Engineer: The target is the cell shape determination protein CcmA, from unclassified Chloroflexota: MAIPQGSNVRADEIIETSIGSSVSMQGILKAEGNIRIDGLFEGKIETAGNVIVGRTGAVAADIVARNVLVAGKVKGNIQAHDRLEIIASGKVLGDIEAITLYIEEGGRHHGQTRMAGDEDADQFLLEGPR

The starting nanobody, numbered sequentially along its chain, is: QVQLVESGGGLVQAGGSLRLSCAASGFDVEFYNMAWYRQAPGKEREWVAAIKAGDDSTKYADSVKGRFTISRDNAKNTVYLQMNSLKPEDTAVYYCYVRVFGRYWGQGTQVTVSA

Modelled complex:
Amino acid sequence: MAIPQGSNVRADEIIETSIGSSVSMQGILKAEGNIRIDGLFEGKIETAGNVIVGRTGAVAADIVARNVLVAGKVKGNIQAHDRLEIIASGKVLGDIEAITLYIEEGGRHHGQTRMAGDEDADQFLLEGPR
Amino acid sequence: QVQLVESGGGLVQAGGSLRLSCAASGFDVEFYNMAWYRQAPGKEREWVAAIKAGDDSTKYADSVKGRFTISRDNAKNTVYLQMNSLKPEDTAVYYCYVRVFGRYWGQGTQVTVSA
């Protein structure tokens, strides 16, 4: 599966943590770098970097990251500090929050959406309170 | 459960300095954008400063730029607001703010700047 055109996930970024398609894991994953998940993960994911849920990935977890790209399946809430992308193969069941949201034709989301930047506290893309 | 507890407020003369602390529990400050707001008597709550998760980039309201510095200490799970060159118009209750799948505010800490 290829990452579609228009993705803001940089192709040259180093993946610090990769969970392969034959892997099944449970727990709390905390990292500073980028994470790619192609297997089964249950629990909680928190990183300062990006998260890519590959086409074969199935994540039952809350995800907090800078950017999130979903090509596989996520059951849980996603808080992306910048951008959330759900490409054509991607499916998210749960509440999502991002500053920029991209859902490719075919991508699916069921849950509430909150666009960061509707509040003064989300000042990284907006000027101050006026 | 998410909690924010501010401290470090007090009475200070104009031109002085204070450092506010926001001790967080129920989440790791490293992974969430955090902000300070303030509310003066009879005025609406206004944004003061913010710090971004991960890379620690910062933004400030024009009225405090160059005088205030937001920072975080991940080991202590605490966010700070260093306030220098304080003016009487900085008098307000200062609130720490985070969004962790919901909005959370601290109880506030009073800063009073006398002429």
């Amino acid at each position: 599966m290829a990452i579609p055109q228009g993705s803001n996930v940089r192709a040259d970024e180093i993946i610090e943590t990769s969970i392969g398609s034959s892997v099944s894991m449970q727990g709390i994953l905390k990292a500073e770098g980028n994470i790619r998940i192609d297997g089964l993960f249950e629990g909680k994911i928190e990183t300062a970097g990006n998260v890519i849920v590959g086409r074969t990935g199935a994540v039952a977890a809350d995800i907090v990251a800078r950017n999130v790209l979903v090509a596989g399946k996520v059951k849980g809430n996603i808080q992306a500090h910048d951008r959330l992308e759900i490409i054509a193969s991607g499916k998210v069941l749960g509440d999502i929050e991002a500053i920029t949201l991209y859902i490719e034709e075919g991508g699916r989301h069921h849950g509430q959406t909150r666009m960061a930047g509707d509040e003064d506290a989300d000042q990284f893309l907006l000027e101050g309170p006026r | 459960q998410v909690q924010l507890v501010e401290s470090g407020g007090g009475l200070v003369q104009a031109g002085g300095s204070l450092r506010l602390s926001c001790a967080a529990s129920g989440f790791d400050v490293e992974f969430y954008n955090m902000a300070w707001y303030r509310q003066a008597p009879g005025k609406e709550r206004e944004w003061v400063a913010a710090i971004k998760a991960g890379d620690d980039s910062t933004k400030y309201a024009d009225s405090v730029k160059g005088r205030f510095t937001i920072s975080r200490d991940n080991a202590k799970n605490t966010v700070y607001l260093q306030m220098n060159s304080l003016k009487p118009e900085d008098t307000a209750v200062y609130y720490c703010y985070v969004r962790v799948f919901g909005r959370y505010w601290g109880q506030g800490t009073q800063v009073t700047v006398s002429a």

Analyst: Every structure and binding effect described here is predicted by computation, not measured.

Engineer: What does the binder mutation p.Asn33Tyr in CDR1 do together with p.Tyr97Gln in CDR3?

Analyst: Predicted binding is reduced. Asn33 grazes target His81 and Tyr97 rests against target Ala121. The variant cannot be placed reliably, and neither mutation can be blamed alone.

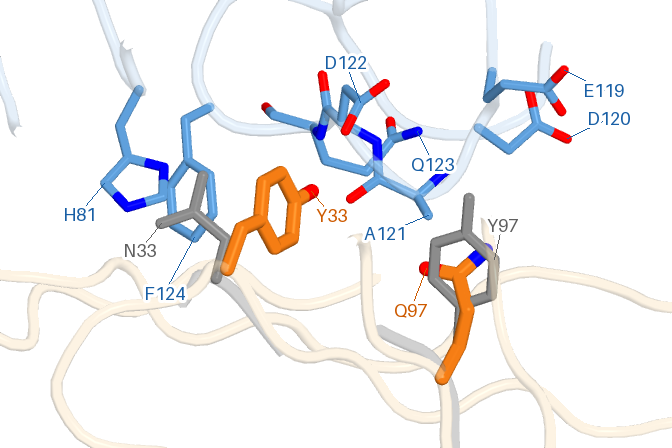
Mutations p.Asn33Tyr and p.Tyr97Gln overlaid on the starting pose near target His81 and Ala121, with old side chains gray, new ones orange and target residues blue. Only one of the repeated predictions is pictured each time, with dashes for its possible hydrogen bonds; only those that persist from model to model count as bonds in the text.

Engineer: And p.Ala53Leu in CDR2?

Analyst: It comes out behind in the prediction. Ala53 lightly touches target His81. Leucine may fit poorly there, but its placement is uncertain.

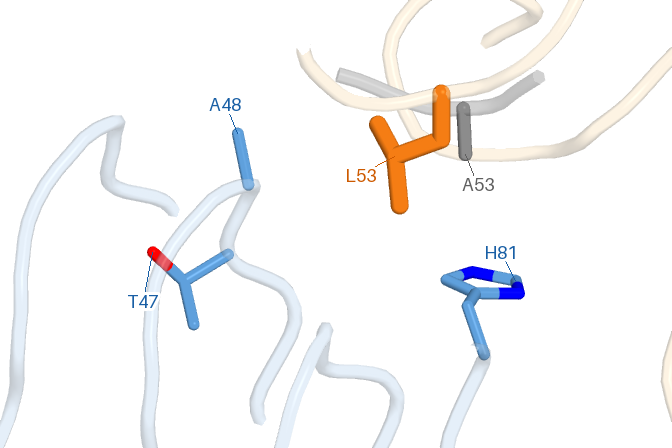
Mutation p.Ala53Leu near target Ala48 and His81.

Engineer: What about p.Tyr32Arg in CDR1?

Analyst: The calculation disfavors it. Tyr32 hydrogen-bonds to target Glu46 and lies against target Val64. Arginine probably cannot fill both roles, though no dependable structure shows this.

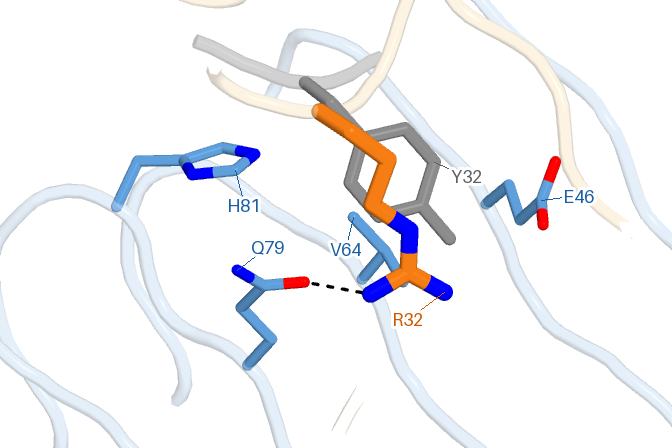
Mutation p.Tyr32Arg near target Glu46 and Val64.

Engineer: How does p.Ala53Pro with p.Lys59Tyr, both in CDR2, fare?

Analyst: Predicted binding is improved, and this becomes the parent sequence, the base for further mutations. Pro53 meets target Ala48, while Tyr59 brushes target Glu127, as lysine does, and Gly128. Binder Lys52 loses its salt bridge to target Asp82. This step cannot separate the two mutations' contributions.

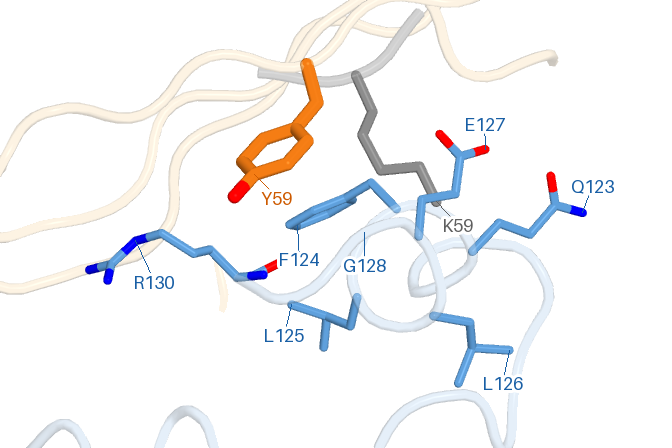
Mutation p.Lys59Tyr near target Glu127 and Gly128.

Engineer: What happens with p.Phe31Ser in CDR1 plus p.Arg103Trp in CDR3?

Analyst: The modelled interaction gets much weaker. Phe31 nestles against target Lys30, Glu46 and Thr47, and Arg103 forms salt bridges with target Glu119 and Asp122. Losing either the ring or the charge could be responsible, and the variant's pose is uncertain.

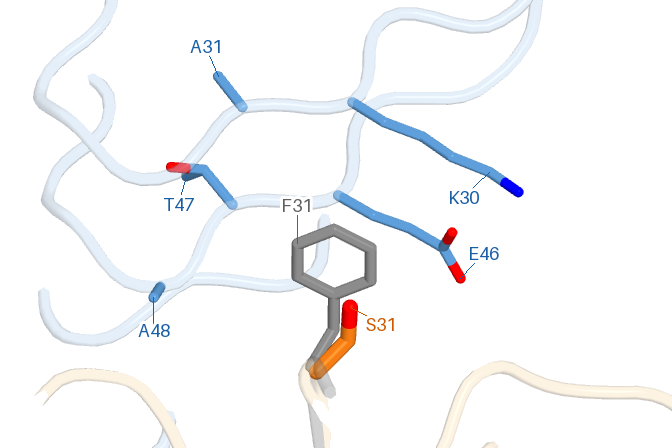
Mutation p.Phe31Ser overlaid on the parent pose near target Lys30, Glu46 and Thr47.

Engineer: And p.Lys52Arg in CDR2?

Analyst: The modelled interaction gets stronger, so Arg52 joins the parent sequence. Lysine hardly reaches target Asp82, whereas arginine restores the salt bridge, plausibly through its longer reach and broad charged group.

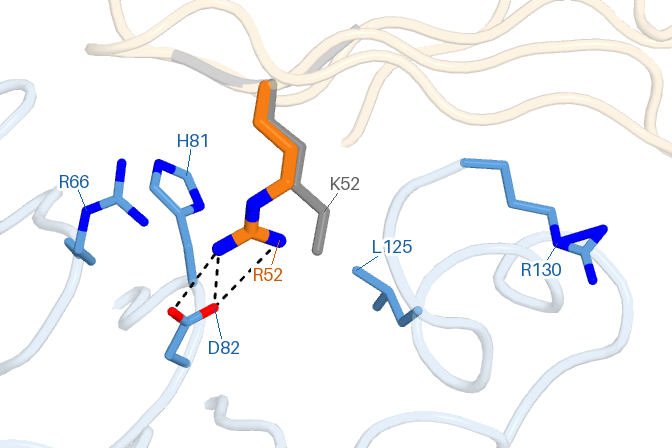
Mutation p.Lys52Arg near target Asp82.

Engineer: How does p.Asn33Phe fare?

Analyst: It falls far behind in the prediction. Asn33 now rests on target Phe124, and phenylalanine adds target His81 and Leu125. However, binder Phe101 in CDR3 loses its backbone hydrogen bond to target Gln79, suggesting that the bulk displaces a neighbouring loop.

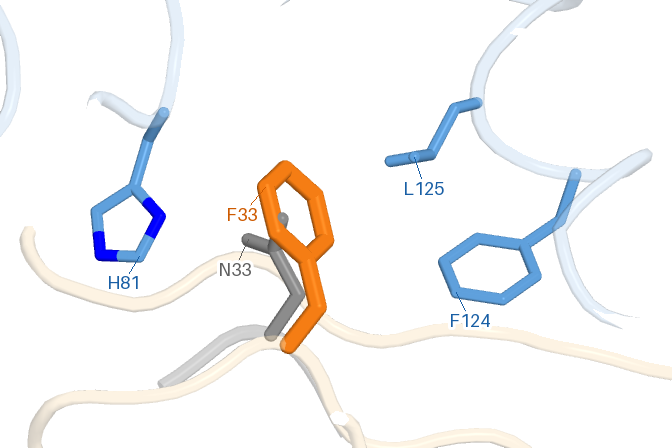
Mutation p.Asn33Phe near target His81, Phe124 and Leu125.

Engineer: What if p.Asn33Phe comes with the reversion p.Tyr59Lys?

Analyst: Predicted binding is greatly reduced. Phe33 contacts target Leu125 instead of Phe124. Position 59 gives up packing against target Gly128 and Pro129 and puts a positive charge near target Arg130. Both mutations may contribute.

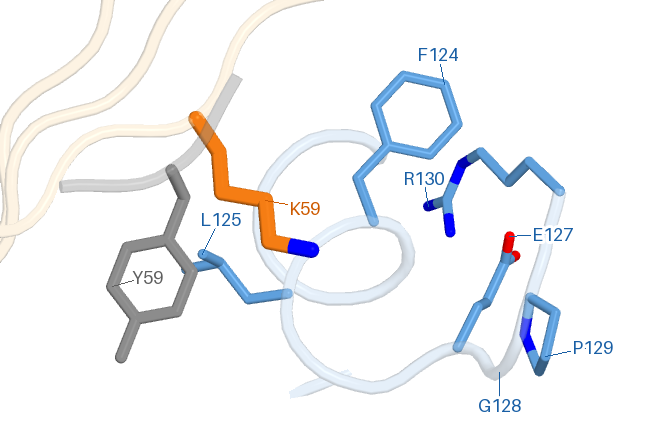
Mutation p.Tyr59Lys near target Gly128, Pro129 and Arg130.

Engineer: What does p.Glu30Arg in CDR1 do?

Analyst: It comes out ahead in the prediction and enters the parent sequence. Glu30 sits near target Glu32, acid beside acid. Arginine lies against that residue and forms a salt bridge, apparently turning repulsion into attraction.

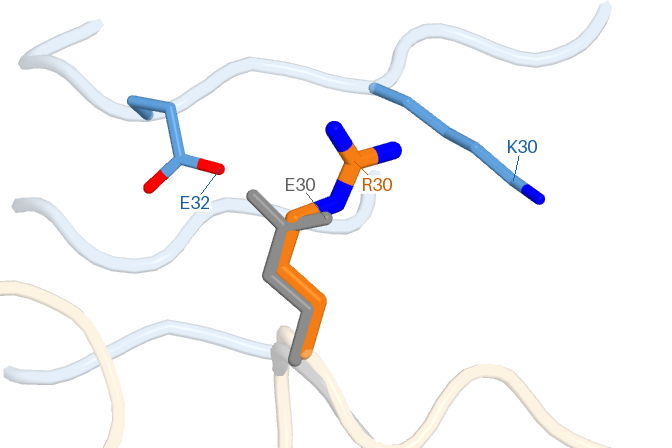
Mutation p.Glu30Arg near target Lys30 and Glu32.

Engineer: And p.Asn33Phe on this parent sequence?

Analyst: It is disfavored by the calculation. The ring reaches beyond target Phe124 to His81 and Leu125, but the hydrogen bond between binder Phe101 and target Gln79 disappears again. The added packing seems not to compensate.

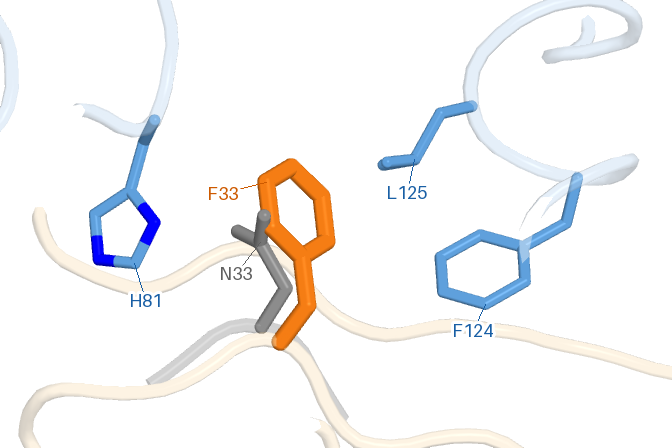
Mutation p.Asn33Phe beside target His81, Phe124 and Leu125.

Engineer: What about p.Asn33His with the reversion p.Arg30Glu?

Analyst: The modelled interaction weakens sharply. Histidine touches the same target residues as phenylalanine, while Glu30 trades the salt bridge with target Glu32 for neighbouring negative charges. The reversion probably costs something, and histidine's share is not isolated.

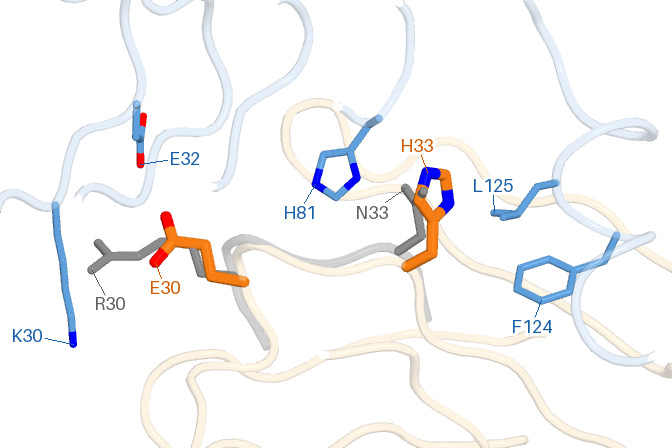
Mutations p.Asn33His and p.Arg30Glu near target Glu32, His81 and Phe124.

Engineer: How does p.Asp28Arg in CDR1 fare?

Analyst: The calculation strongly disfavors it. Asp28 forms a salt bridge with target Lys30, which arginine only grazes. Although binder position 30 benefits from arginine, position 28 faces a positive partner and seems to need the opposite charge.

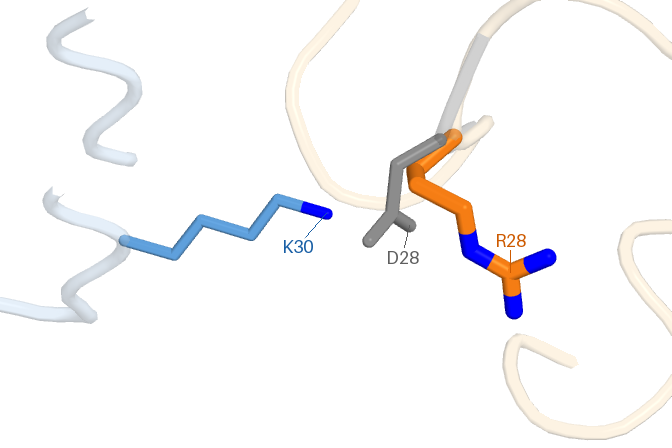
Mutation p.Asp28Arg near target Lys30.

Engineer: And p.Ala50Gly in CDR2?

Analyst: Predicted binding is essentially unchanged, so the parent sequence stays. Removing the methyl group loses most of this residue's contact with target Phe124, which suggests that it contributes little.

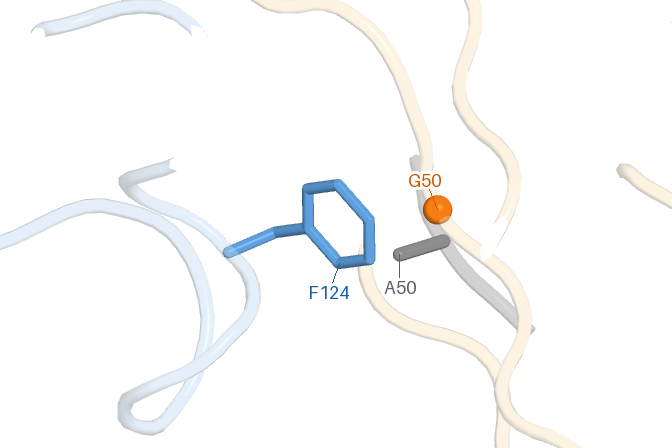
Mutation p.Ala50Gly near target Phe124.

Engineer: What does p.Tyr59Leu do?

Analyst: It comes out about level in the prediction and is not kept. Leucine leans on target Glu127 instead of Gly128 and Pro129. Binder Arg52 exchanges its salt bridge for hydrogen bonds to the target backbone at Glu127 and Pro129, perhaps an even trade.

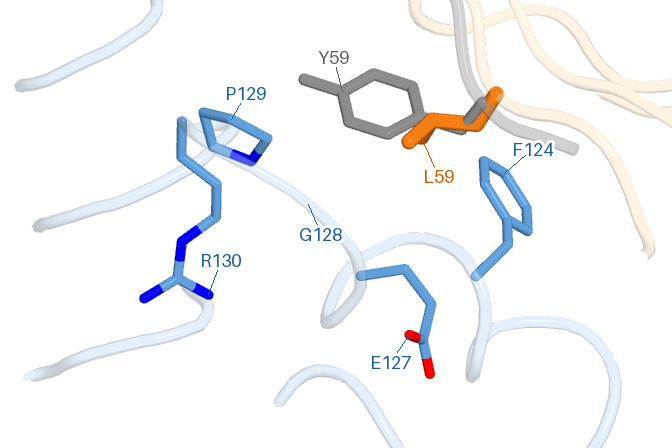
Mutation p.Tyr59Leu near target Glu127, Gly128 and Pro129.

Engineer: What about p.Gly54Phe in CDR2?

Analyst: Predicted binding is reduced. Glycine skims target Glu32 and Ala48, while phenylalanine presses against target Ala48 and Arg66. Binder Arg103 loses its salt bridge to target Asp122. The local contacts do not explain the result, though the loop may need glycine's backbone freedom.

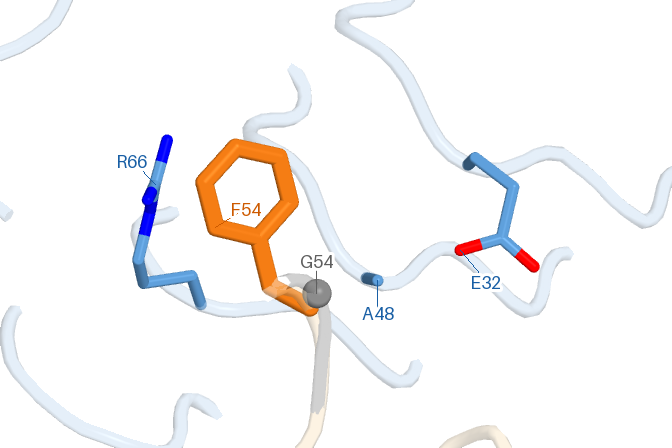
Mutation p.Gly54Phe near target Glu32, Ala48 and Arg66.

Engineer: And p.Ala50Ile?

Analyst: The modelled interaction holds roughly steady, and Ala50 stays. Isoleucine contacts target Ala121 instead of Phe124. Binder Asn33 and Ala35 also lose target Phe124, while binder framework residue Trp47 gains target Asp120 and Ala121, possibly offsetting that loss.

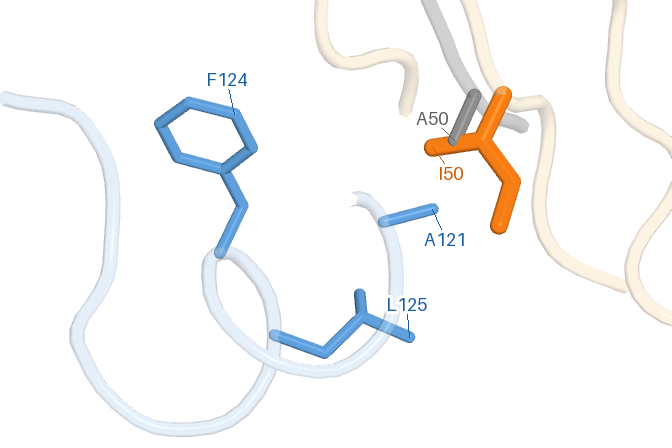
Mutation p.Ala50Ile near target Ala121 and Phe124.

Engineer: How does p.Tyr32Lys fare?

Analyst: It comes out far behind in the prediction. Lysine still touches target Val64 but hydrogen-bonds to target Gln79 instead of Glu46. Binder Phe101 also loses contact with target Asp62 and Val64. With arginine disfavored too, positive charge seems a poor substitute for tyrosine's ring and hydroxyl, even beside an acid.

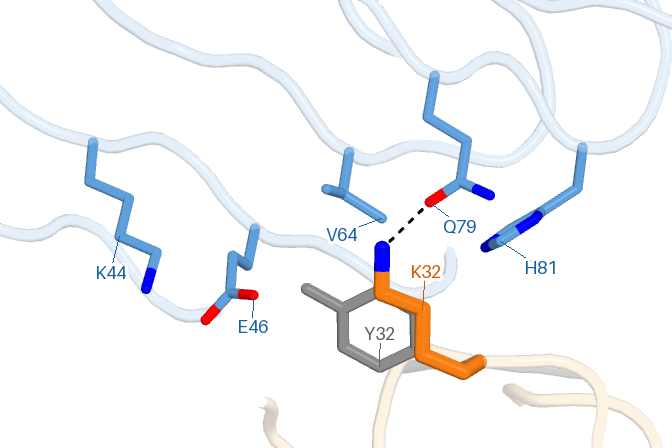
Mutation p.Tyr32Lys near target Glu46, Val64 and Gln79.

Engineer: What happens with p.Tyr59Thr plus the CDR3 mutation p.Arg99Ile?

Analyst: Predicted binding is about the same, and neither is carried forward. Ile99 loses arginine's salt bridges to target Glu97 and Asp122, but keeps the backbone hydrogen bond to target Gln79 and gains contact with target Leu125. Thr59 meets target Glu127 rather than Gly128 and Pro129. Gains and losses may cancel within this step.

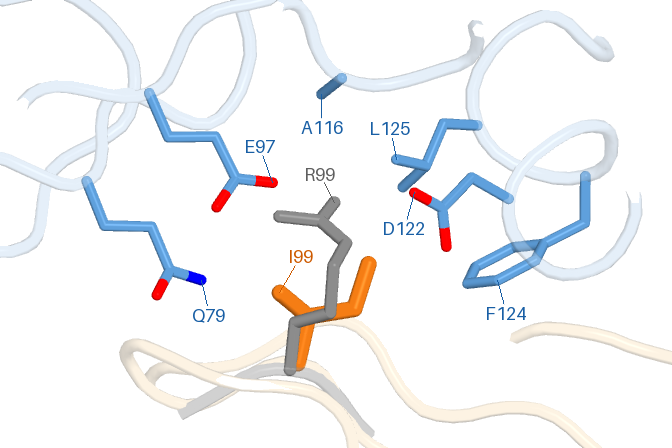
Mutation p.Arg99Ile near target Gln79, Glu97, Asp122 and Leu125.

Engineer: Which design is best overall?

Analyst: The one carrying p.Glu30Arg, p.Lys52Arg, p.Ala53Pro and p.Lys59Tyr, which comes out far ahead of the start in the prediction and has a confidently modelled interface: QVQLVESGGGLVQAGGSLRLSCAASGFDVRFYNMAWYRQAPGKEREWVAAIRPGDDSTYYADSVKGRFTISRDNAKNTVYLQMNSLKPEDTAVYYCYVRVFGRYWGQGTQVTVSA

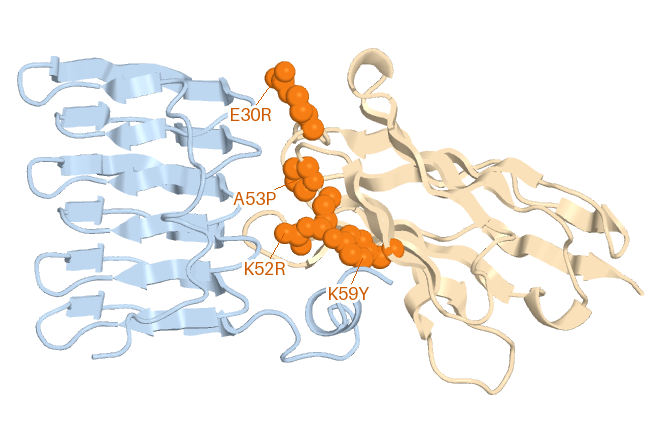
The final complex, with the target pale blue, the binder pale orange and the mutated side chains as orange spheres.

Engineer: What does this target want from a binder?

Analyst: The predictions favor charges matched to their local partners: binder Asp28, Arg30 and Arg52 opposite target Lys30, Glu32 and Asp82, respectively. They also favor an aromatic patch on the target's strands, with binder Tyr32 bonded to target Glu46, probably supported by binder Phe31 and the unmutated Phe101, whose backbone bonds to target Gln79.

In the binder's CDR2, Pro53 and Tyr59 are favored as a pair, although leucine does about as well at 59. Position 50 accepts glycine, alanine or isoleucine, and position 99 tolerates isoleucine, at least alongside Thr59.

The calculation disfavors rings at binder position 33, where asparagine fares best, along with positive side chains at 28 and 32, leucine at 53 and phenylalanine at 54. Bulk that adds contacts tends not to improve predicted binding when existing hydrogen bonds or salt bridges are lost along the way.